Fitting a nanobody to ribosomal protein S14

A surface that mixes greasy side chains, charges and loops poses an awkward chemical problem. A binder has to cover the nonpolar parts while finding partners for any polar groups it takes away from water. Our example is ribosomal protein S14 from Burkholderiaceae. Every structure and outcome here is computed, and none is measured.

The target sequence: MNIRVLERLSDSTLALSWHDPTSFNYSEQVWSLCTARKRGTCALSGQAIRRGQPVYRPRRVGSSVPLNSGAMILALALTPCEEEAAVASD

The starting nanobody: QVQLQESGGGLVQAGGSLRLSCAASGRTFSINSMGWFRQAPGTEREFVAAIIRKYGTTYYADSVKGRFTISIDKAKNTVYLQMNSLKPEDTAVYYCAALVYRGPGNLQEYWGQGTQVTVSS

In silico complex, binder last:
Amino acid sequence: MNIRVLERLSDSTLALSWHDPTSFNYSEQVWSLCTARKRGTCALSGQAIRRGQPVYRPRRVGSSVPLNSGAMILALALTPCEEEAAVASD
Amino acid sequence: QVQLQESGGGLVQAGGSLRLSCAASGRTFSINSMGWFRQAPGTEREFVAAIIRKYGTTYYADSVKGRFTISIDKAKNTVYLQMNSLKPEDTAVYYCAALVYRGPGNLQEYWGQGTQVTVSS
Repeated sequence: MNIRVLERLSDSTLALSWHDPTSFNYSEQVWSLCTARKRGTCALSGQAIRRGQPVYRPRRVGSSVPLNSGAMILALALTPCEEEAAVASD
Repeated sequence: QVQLQESGGGLVQAGGSLRLSCAASGRTFSINSMGWFRQAPGTEREFVAAIIRKYGTTYYADSVKGRFTISIDKAKNTVYLQMNSLKPEDTAVYYCAALVYRGPGNLQEYWGQGTQVTVSS
């Protein structure tokens, strides 16, 4: 499983690639910010997701339901901390 | 290793206000975000609010929007939850949580022990 964020399209939408070598791929897929409706696991970071947390989910295109429609990415996992262990000396 | 210590819980009348604090200690420079969850007996732990340390971006559960405010003192790595217009439905144990950066694509979740908030009618 390989997921890459390609571009932040707006404050609430992302373009990403979803590569599952055992099943299906999306070379570019739009994901939208919403509230988690159920428990889950962040597809990007592996963190637990709890109901009510801000998440990104695949956007539906017309009546088409994406094959990964149940996937979620925790919004907080997409804001990586760039601070390194170097500030541990503080 | 990050330790979280909550404070400020207690008993308050409906319509009242309460301010929770959560101080982080240890390797706090790696904290990506901090937030609050709550759990009433017989229910799942539910998200309340979170703040991204670097940018100050906030997120709120719909049930608390407009009544609760999350803020952070970055120098002290302490997050606050100002709870106004409290309702009996807000009664729960409130847990502080932190997501700590451990490397590319690697976040570690840390939890406090919880503080009881009781809102009497």

Numbering runs sequentially along each chain, not by an antibody scheme. Swaps are always in the binder, and each candidate is made from and compared with the current lead, initially this starting design.

Q: The binder's Leu99, in CDR3, rests against the target's Leu76. What does phenylalanine in place of Leu99 do to the interaction?

A: It is predicted to loosen it, and no reliable binding pose emerges. Both side chains are nonpolar, so the rigid, larger ring may simply be a poor fit.

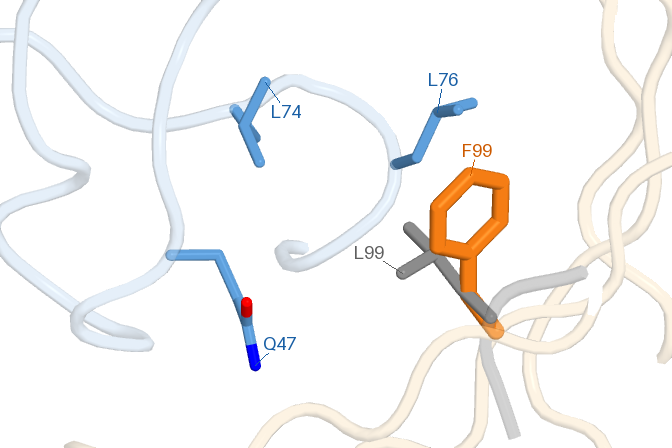
Phenylalanine in place of Leu99 near target Gln47, Leu74 and Leu76, with the old side chain gray, the new one orange and target residues blue. Here and below, any dashes link polar atoms that lie close in one sampled model; the description keeps to bonds found in a majority of the models.

Q: Tryptophan goes in place of both Phe29 (CDR1), which grazes target Glu83, and Tyr55 (CDR2), which lies against target Thr79. Gain, loss or neutral?

A: Neutral, by prediction. The binder shifts, and Trp55 meets target Pro80 and Glu84 while Trp29 finds no lasting partner. Binder Ile52 loses target Leu76, so gains and losses may cancel.

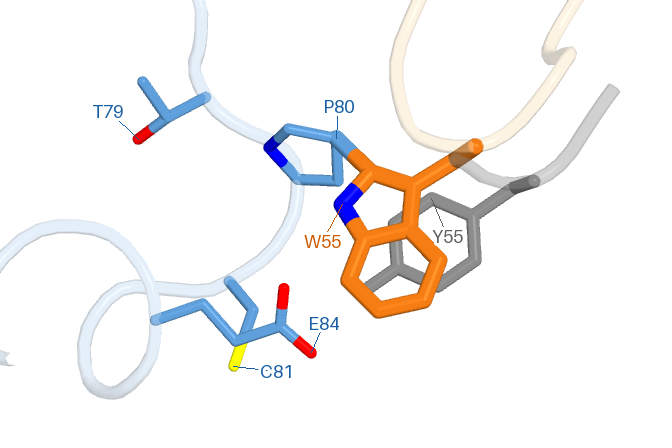
Tryptophan in place of Tyr55, with target Thr79, Pro80, Cys81 and Glu84.

Q: Ile52 in CDR2 touches target Leu76 and Thr79. Does glutamate in place of Ile52 weaken or strengthen binding?

A: Neither; predicted binding is steady. Glu52 keeps Thr79 but gives up Leu76, and binder Tyr101 picks up target Ala85. This position apparently tolerates a charge, though the lead stays unchanged.

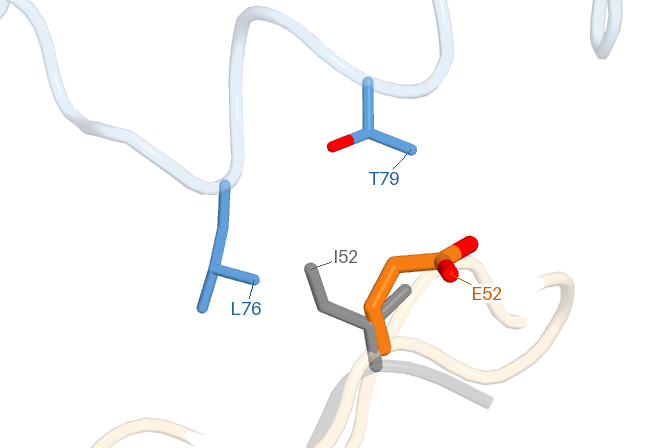
Glutamate in place of Ile52, with target Leu76 and Thr79.

Q: This candidate has methionine in place of Phe29, which brushes target Glu83, and tyrosine in place of Ser33, a CDR1 residue against target Leu76. True or false: it is a weaker binder.

A: True, it is predicted to be weaker, with no dependable pose. Tyrosine may crowd a space that suits little serine, but the swaps cannot be judged separately.

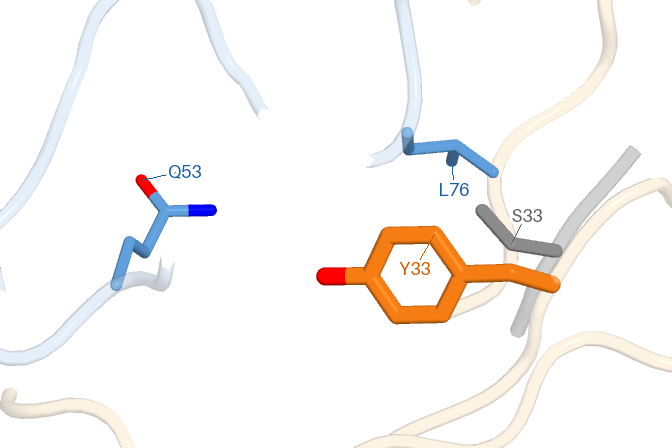
Tyrosine in place of Ser33, with target Gln53 and Leu76.

Q: Take asparagine in place of Phe29, aspartate in place of Ile31 and glutamate in place of Leu99. Phe29 skims target Glu83, Ile31 has no regular partner, and Leu99 contacts target Leu76. Is the target bound less tightly?

A: Yes, far less tightly in the prediction, and the pose becomes uncertain. Burying a charge against leucine is a plausible cost, although all three swaps remove nonpolar surface.

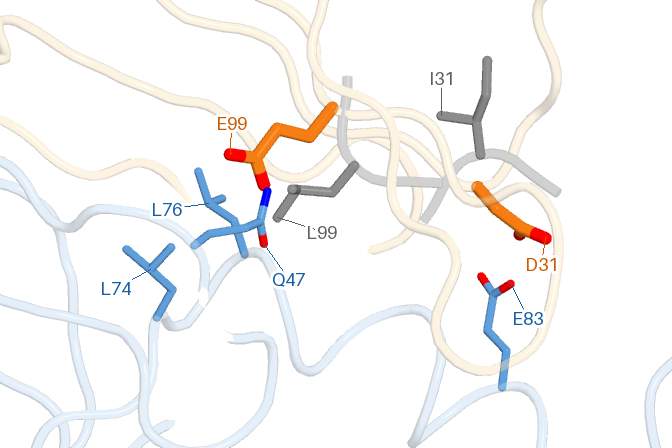
Glutamate in place of Leu99 and aspartate in place of Ile31, with target Gln47, Leu74, Leu76 and Glu83.

Q: Next come tryptophan in place of Phe29, phenylalanine in place of Asn32 and alanine in place of Leu99. Phe29 just reaches target Glu83, Asn32 hydrogen-bonds to the backbone of target Leu76, and Leu99 leans on that same leucine. Does binding drop?

A: Yes, predicted binding drops sharply, leaving no trustworthy pose. Trp29 was tolerated earlier, so suspicion falls on the other two: phenylalanine cannot supply asparagine's hydrogen bond, and alanine may leave a gap.

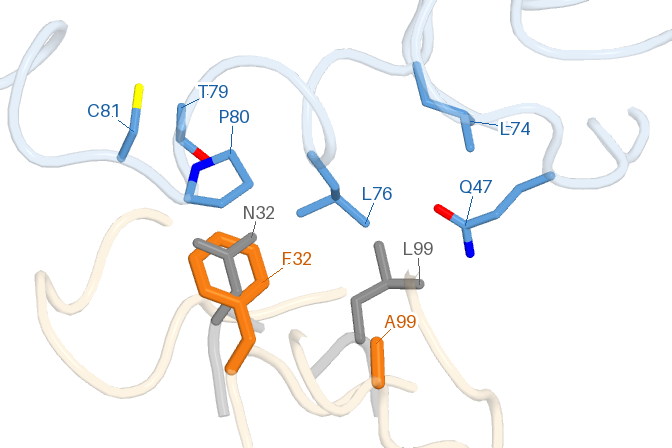
Phenylalanine in place of Asn32 and alanine in place of Leu99, with target residues including Leu76 and Thr79.

Q: Tyr59 in CDR2 covers target Pro54, Ala75 and Leu76, the last also touched by binder Leu99. What does phenylalanine in place of both Tyr59 and Leu99 do?

A: The modelled interaction loosens, without a clear pose. Phe99 alone already does this, so we learn little about Tyr59's hydroxyl.

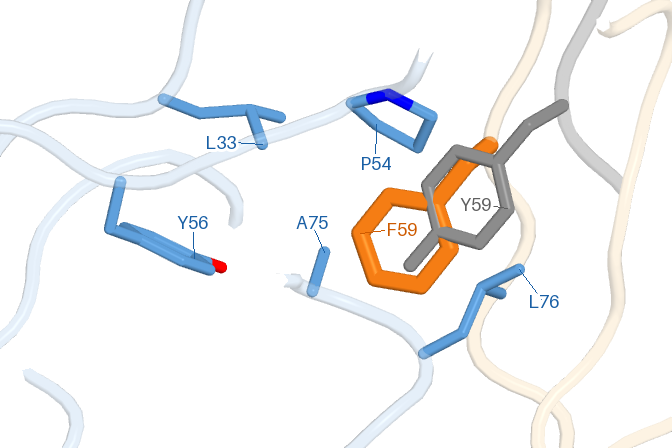
Phenylalanine in place of Tyr59, with target Leu33, Pro54, Tyr56, Ala75 and Leu76.

Q: In CDR3, Leu107 touches target Gln47 and Ala77, with a backbone hydrogen bond to Gln47, and Glu109 forms a salt bridge with target Arg50. Are histidine in place of Leu107 and arginine in place of Glu109 a gain, a loss or neutral?

A: A predicted loss, with the pose unresolved. Arg109 would set one positive charge against another, a likely penalty, though the histidine may contribute.

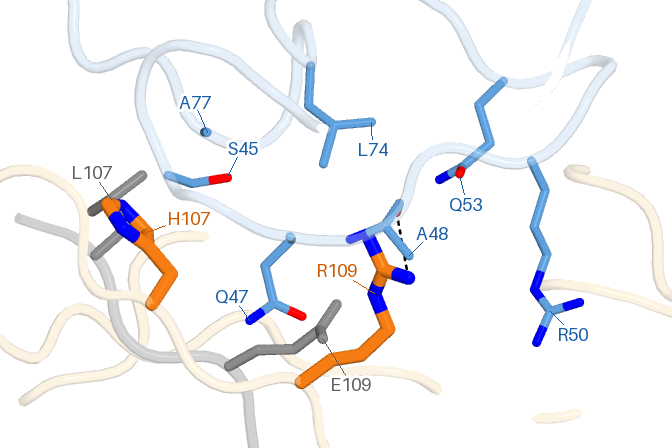
Histidine in place of Leu107 and arginine in place of Glu109, with target residues including Gln47, Arg50 and Ala77.

Q: Consider leucine in place of Phe29, valine in place of Asn32 and histidine in place of Lys54 (CDR2). Phe29 grazes target Glu83, Asn32 bonds to target Leu76's backbone, and Lys54 has no steady partner. Does binding weaken or strengthen?

A: Neither, as computed. In a shifted pose, Val32 meets target Thr79 and Cys81, His54 meets target Glu84, and Leu29 stays free. New packing may offset the lost hydrogen bond. The starting design remains the lead.

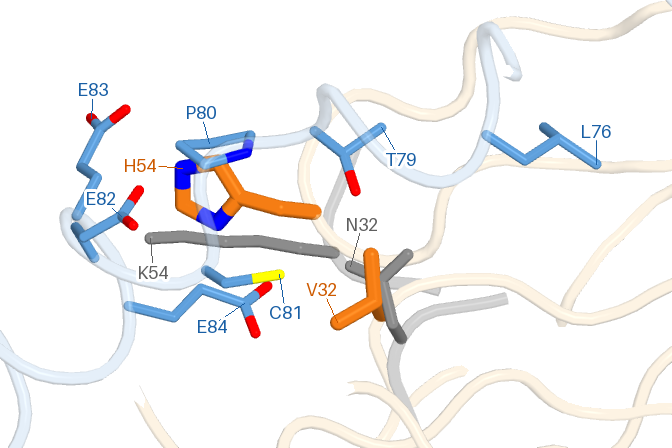
Valine in place of Asn32 and histidine in place of Lys54, with target residues including Leu76, Thr79, Cys81 and Glu84.

Q: This candidate puts tyrosine in place of Thr57 in CDR2, and valine in place of Tyr101 and histidine in place of Gly105 in CDR3. The first two lack stable contacts, and Gly105 just brushes target Ser45. True or false: binding weakens.

A: False, it is predicted to strengthen, and all three swaps enter the current lead. The pose moves, with Tyr57 against target Arg8, His105 against target Leu44 and Val101 skimming target Thr79. Binder Ser33 gains a hydrogen bond to target Leu76's backbone. The new rings probably reach surface that threonine and glycine could not.

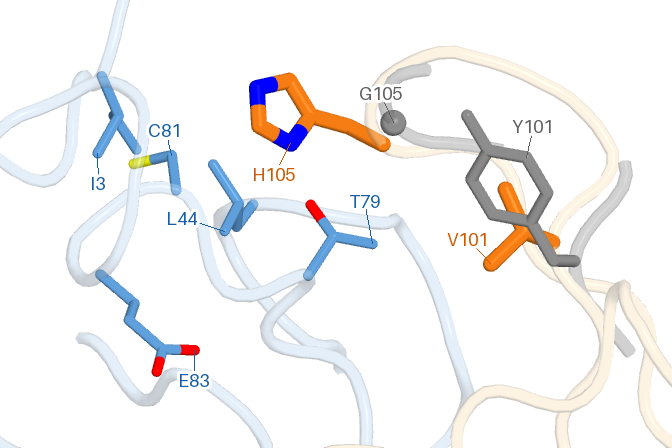
Histidine in place of Gly105 and valine in place of Tyr101, with target residues including Leu44 and Thr79.

Q: Tyr55 now lies against target Glu83, and Leu107 against target Gln47 and Ala77. With glutamine in place of Tyr55 and tyrosine in place of Leu107, is the target held less tightly?

A: No, more tightly in the model, and both swaps are kept. Gln55 contacts target Pro80. Tyr107 packs against target Ser45, Gln47 and Ala77, bonds through its backbone to Gln47, and hydrogen-bonds to Ala77's backbone. A ring with a polar tip seems to suit this spot, though the credit is shared.

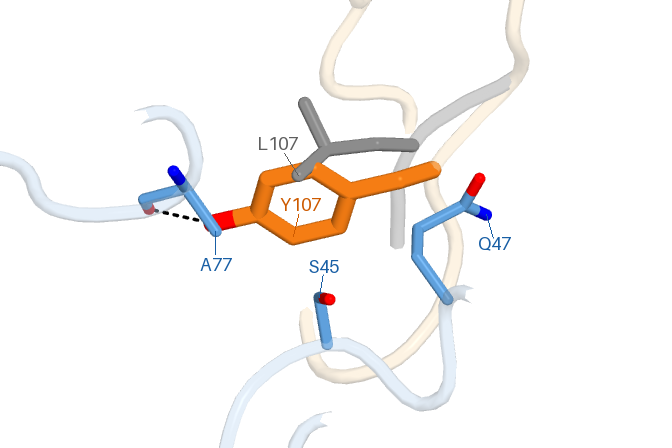
Tyrosine in place of Leu107, with target Ser45, Gln47 and Ala77.

Q: Now try isoleucine in place of Tyr107, with its contacts to target Ser45, Gln47 and Ala77. Does binding drop?

A: Yes, it is predicted to fall steeply, and no convincing pose remains. Isoleucine has neither ring nor hydroxyl, suggesting that tyrosine offers more than nonpolar bulk.

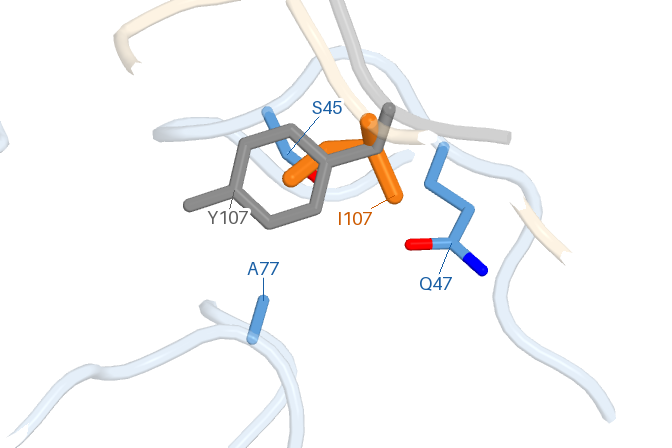
Isoleucine in place of Tyr107, with target Ser45, Gln47 and Ala77.

Q: Neither Phe29 nor Lys54 holds a steady contact in the current lead. What do leucine in place of Phe29 and arginine in place of Lys54 do to the interaction?

A: They are predicted to tighten it, and both carry forward. Arg54 forms a salt bridge with Asp90 at the target's C-terminus, which Leu29 touches lightly. Arginine's reach and broad charged group may explain this, but neither swap is tested alone.

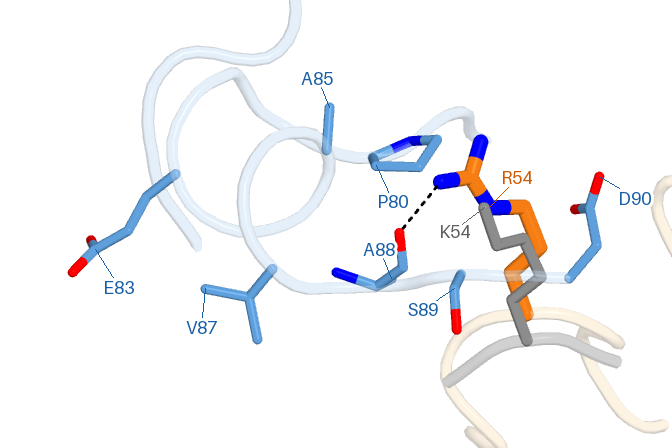
Arginine in place of Lys54, with target residues including Pro80, Glu83 and Asp90.

Q: Tyr107 still sits against target Ser45, Gln47 and Ala77. Is tryptophan in place of Tyr107 a gain, a loss or neutral?

A: A large predicted loss. Trp107 retains only packing with Gln47, losing the hydrogen bonds, and contacts rearrange as far away as CDR2. Aromatic character is apparently not enough; tyrosine's size and hydroxyl probably matter.

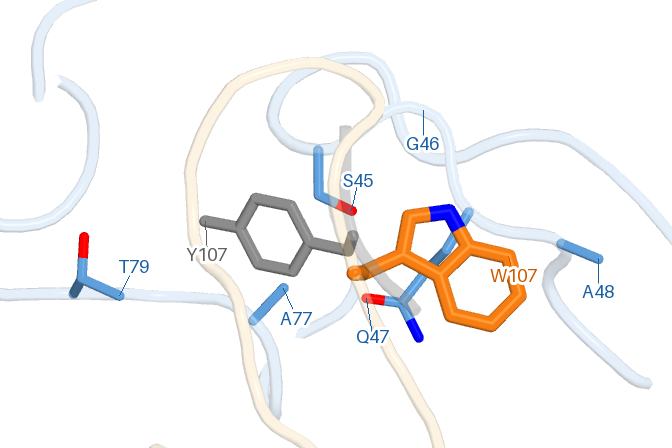
Tryptophan in place of Tyr107, with target residues including Ser45, Gln47 and Ala77.

Q: Ser33 and CDR2's Ala50 both touch target Leu76, and Ser33 bonds to its backbone. Do valine in place of Ser33 and tyrosine in place of Ala50 weaken or strengthen binding?

A: They greatly weaken predicted binding. Both still touch Leu76, and Tyr50 adds target Pro54, but the pose shifts. Serine's hydrogen bond disappears, as do binder Asn32's bonds to the backbone of target Leu76 and Leu78. The extra bulk may push those partners apart.

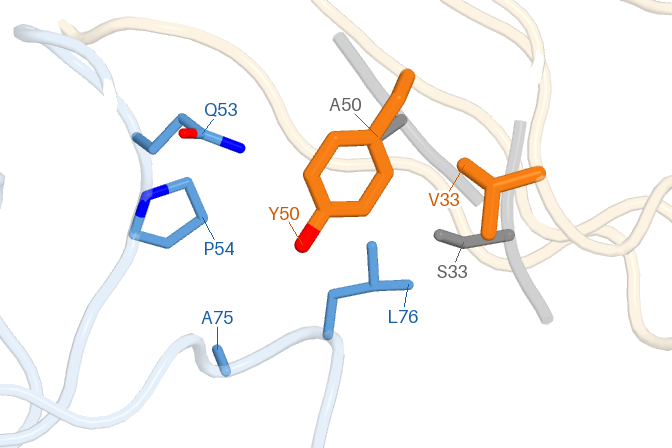
Tyrosine in place of Ala50 and valine in place of Ser33, with target Gln53, Pro54, Ala75 and Leu76.

Q: Tyr57 now touches target Arg8 and hydrogen-bonds to target Glu84, while His105 rests on target Leu44. True or false: threonine in place of Tyr57 and glycine in place of His105 make a weaker binder.

A: True, much weaker by prediction. Thr57 has no stable contact, Gly105 hardly reaches Leu44, and binder Tyr59 loses its hydrogen bonds to target Arg8 and Tyr56. Restoring these starting residues suggests that at least one of the rings matters, without showing which.

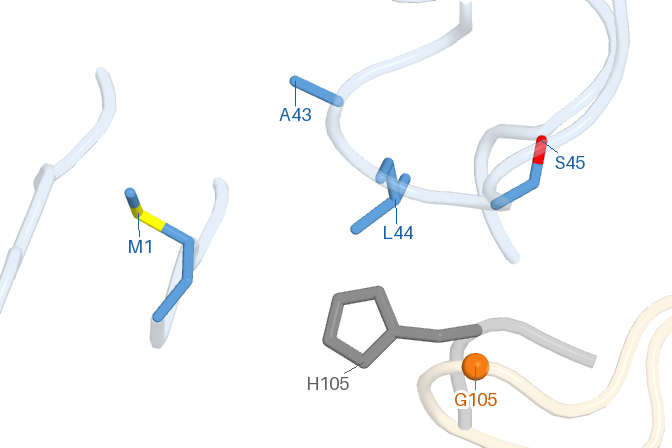
Glycine in place of His105, with target Met1, Ala43, Leu44 and Ser45.

Q: Leu99 now nestles among target Gln47, Leu76 and Ala77. Is the target bound less tightly with lysine in place of Leu99?

A: Yes, far less tightly as computed, with no credible pose. A charge probably sits badly in this largely nonpolar spot. Together with the phenylalanine result, this suggests a need for both leucine's greasiness and its shape.

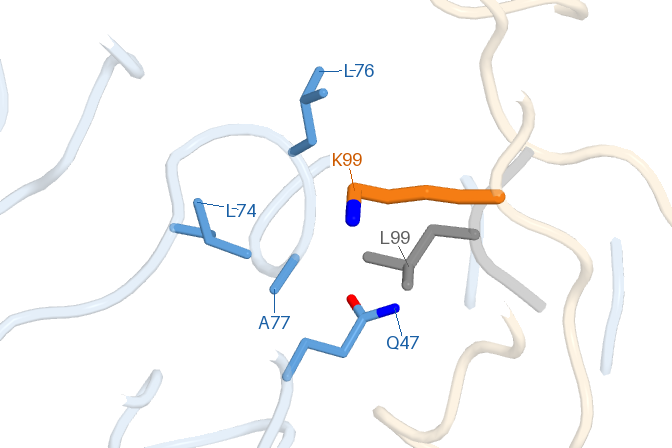
Lysine in place of Leu99, with target Gln47, Leu74, Leu76 and Ala77.

Q: Ile52 now touches just target Leu76. Does binding drop with leucine in place of Ile52?

A: No, predicted binding climbs, and the swap is kept. Leu52 touches the same leucine, while binder Gln55 gains a hydrogen bond to target Leu78's backbone. Moving the side chain's branch may let CDR2 settle better. Since glutamate was tolerated earlier, fit may matter more here than greasiness.

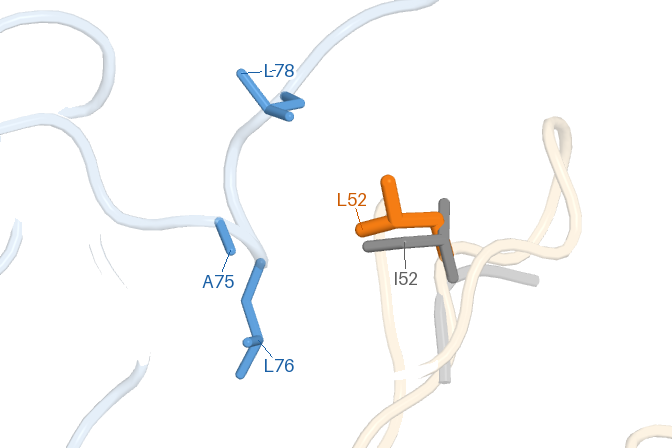
Leucine in place of Ile52, with target Ala75, Leu76 and Leu78.

That candidate is the best overall, predicted to bind far better than the start and with a confidently modelled interface. It carries Leu29, Leu52, Arg54, Gln55, Tyr57, Val101, His105 and Tyr107.

Its sequence: QVQLQESGGGLVQAGGSLRLSCAASGRTLSINSMGWFRQAPGTEREFVAAILRRQGYTYYADSVKGRFTISIDKAKNTVYLQMNSLKPEDTAVYYCAALVVRGPHNYQEYWGQGTQVTVSS

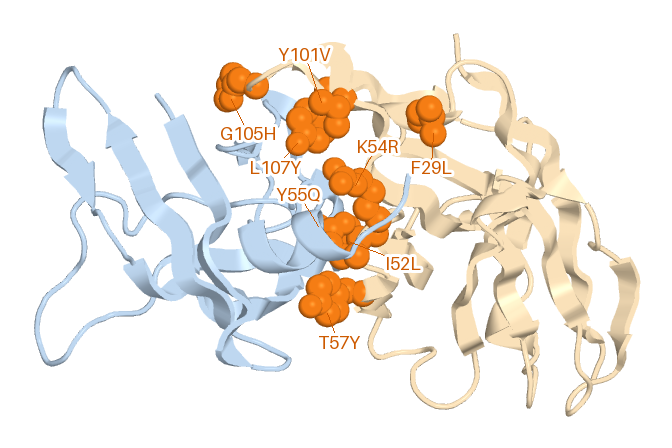
The final complex, with the target pale blue, the binder pale orange and side chains that differ from the start as orange spheres.

So what does this target want? The predictions favor a snug surround for its Leu76: leucines at binder positions 52 and 99, small residues at 33 and 50, and Asn32 and Ser33 bonding to the target's backbone. They favor tyrosine at binder position 107, beside target Ser45, Gln47 and Ala77. Further out, the favored design sets Tyr57 and Tyr59 near target Arg8, His105 by target Leu44, and Gln55 at target Leu78's backbone. It also matches charges, with Arg53 and Arg54 facing target Asp90 and Glu109 facing target Arg50, though these outer contributions are not isolated.

The predictions argue against a charge or a larger ring at binder position 99, and against isoleucine or tryptophan at 107. Less certainly, since those swaps come in combinations, they discourage added bulk at 33 and 50, a positive charge at 109, and trimming 57 and 105 together.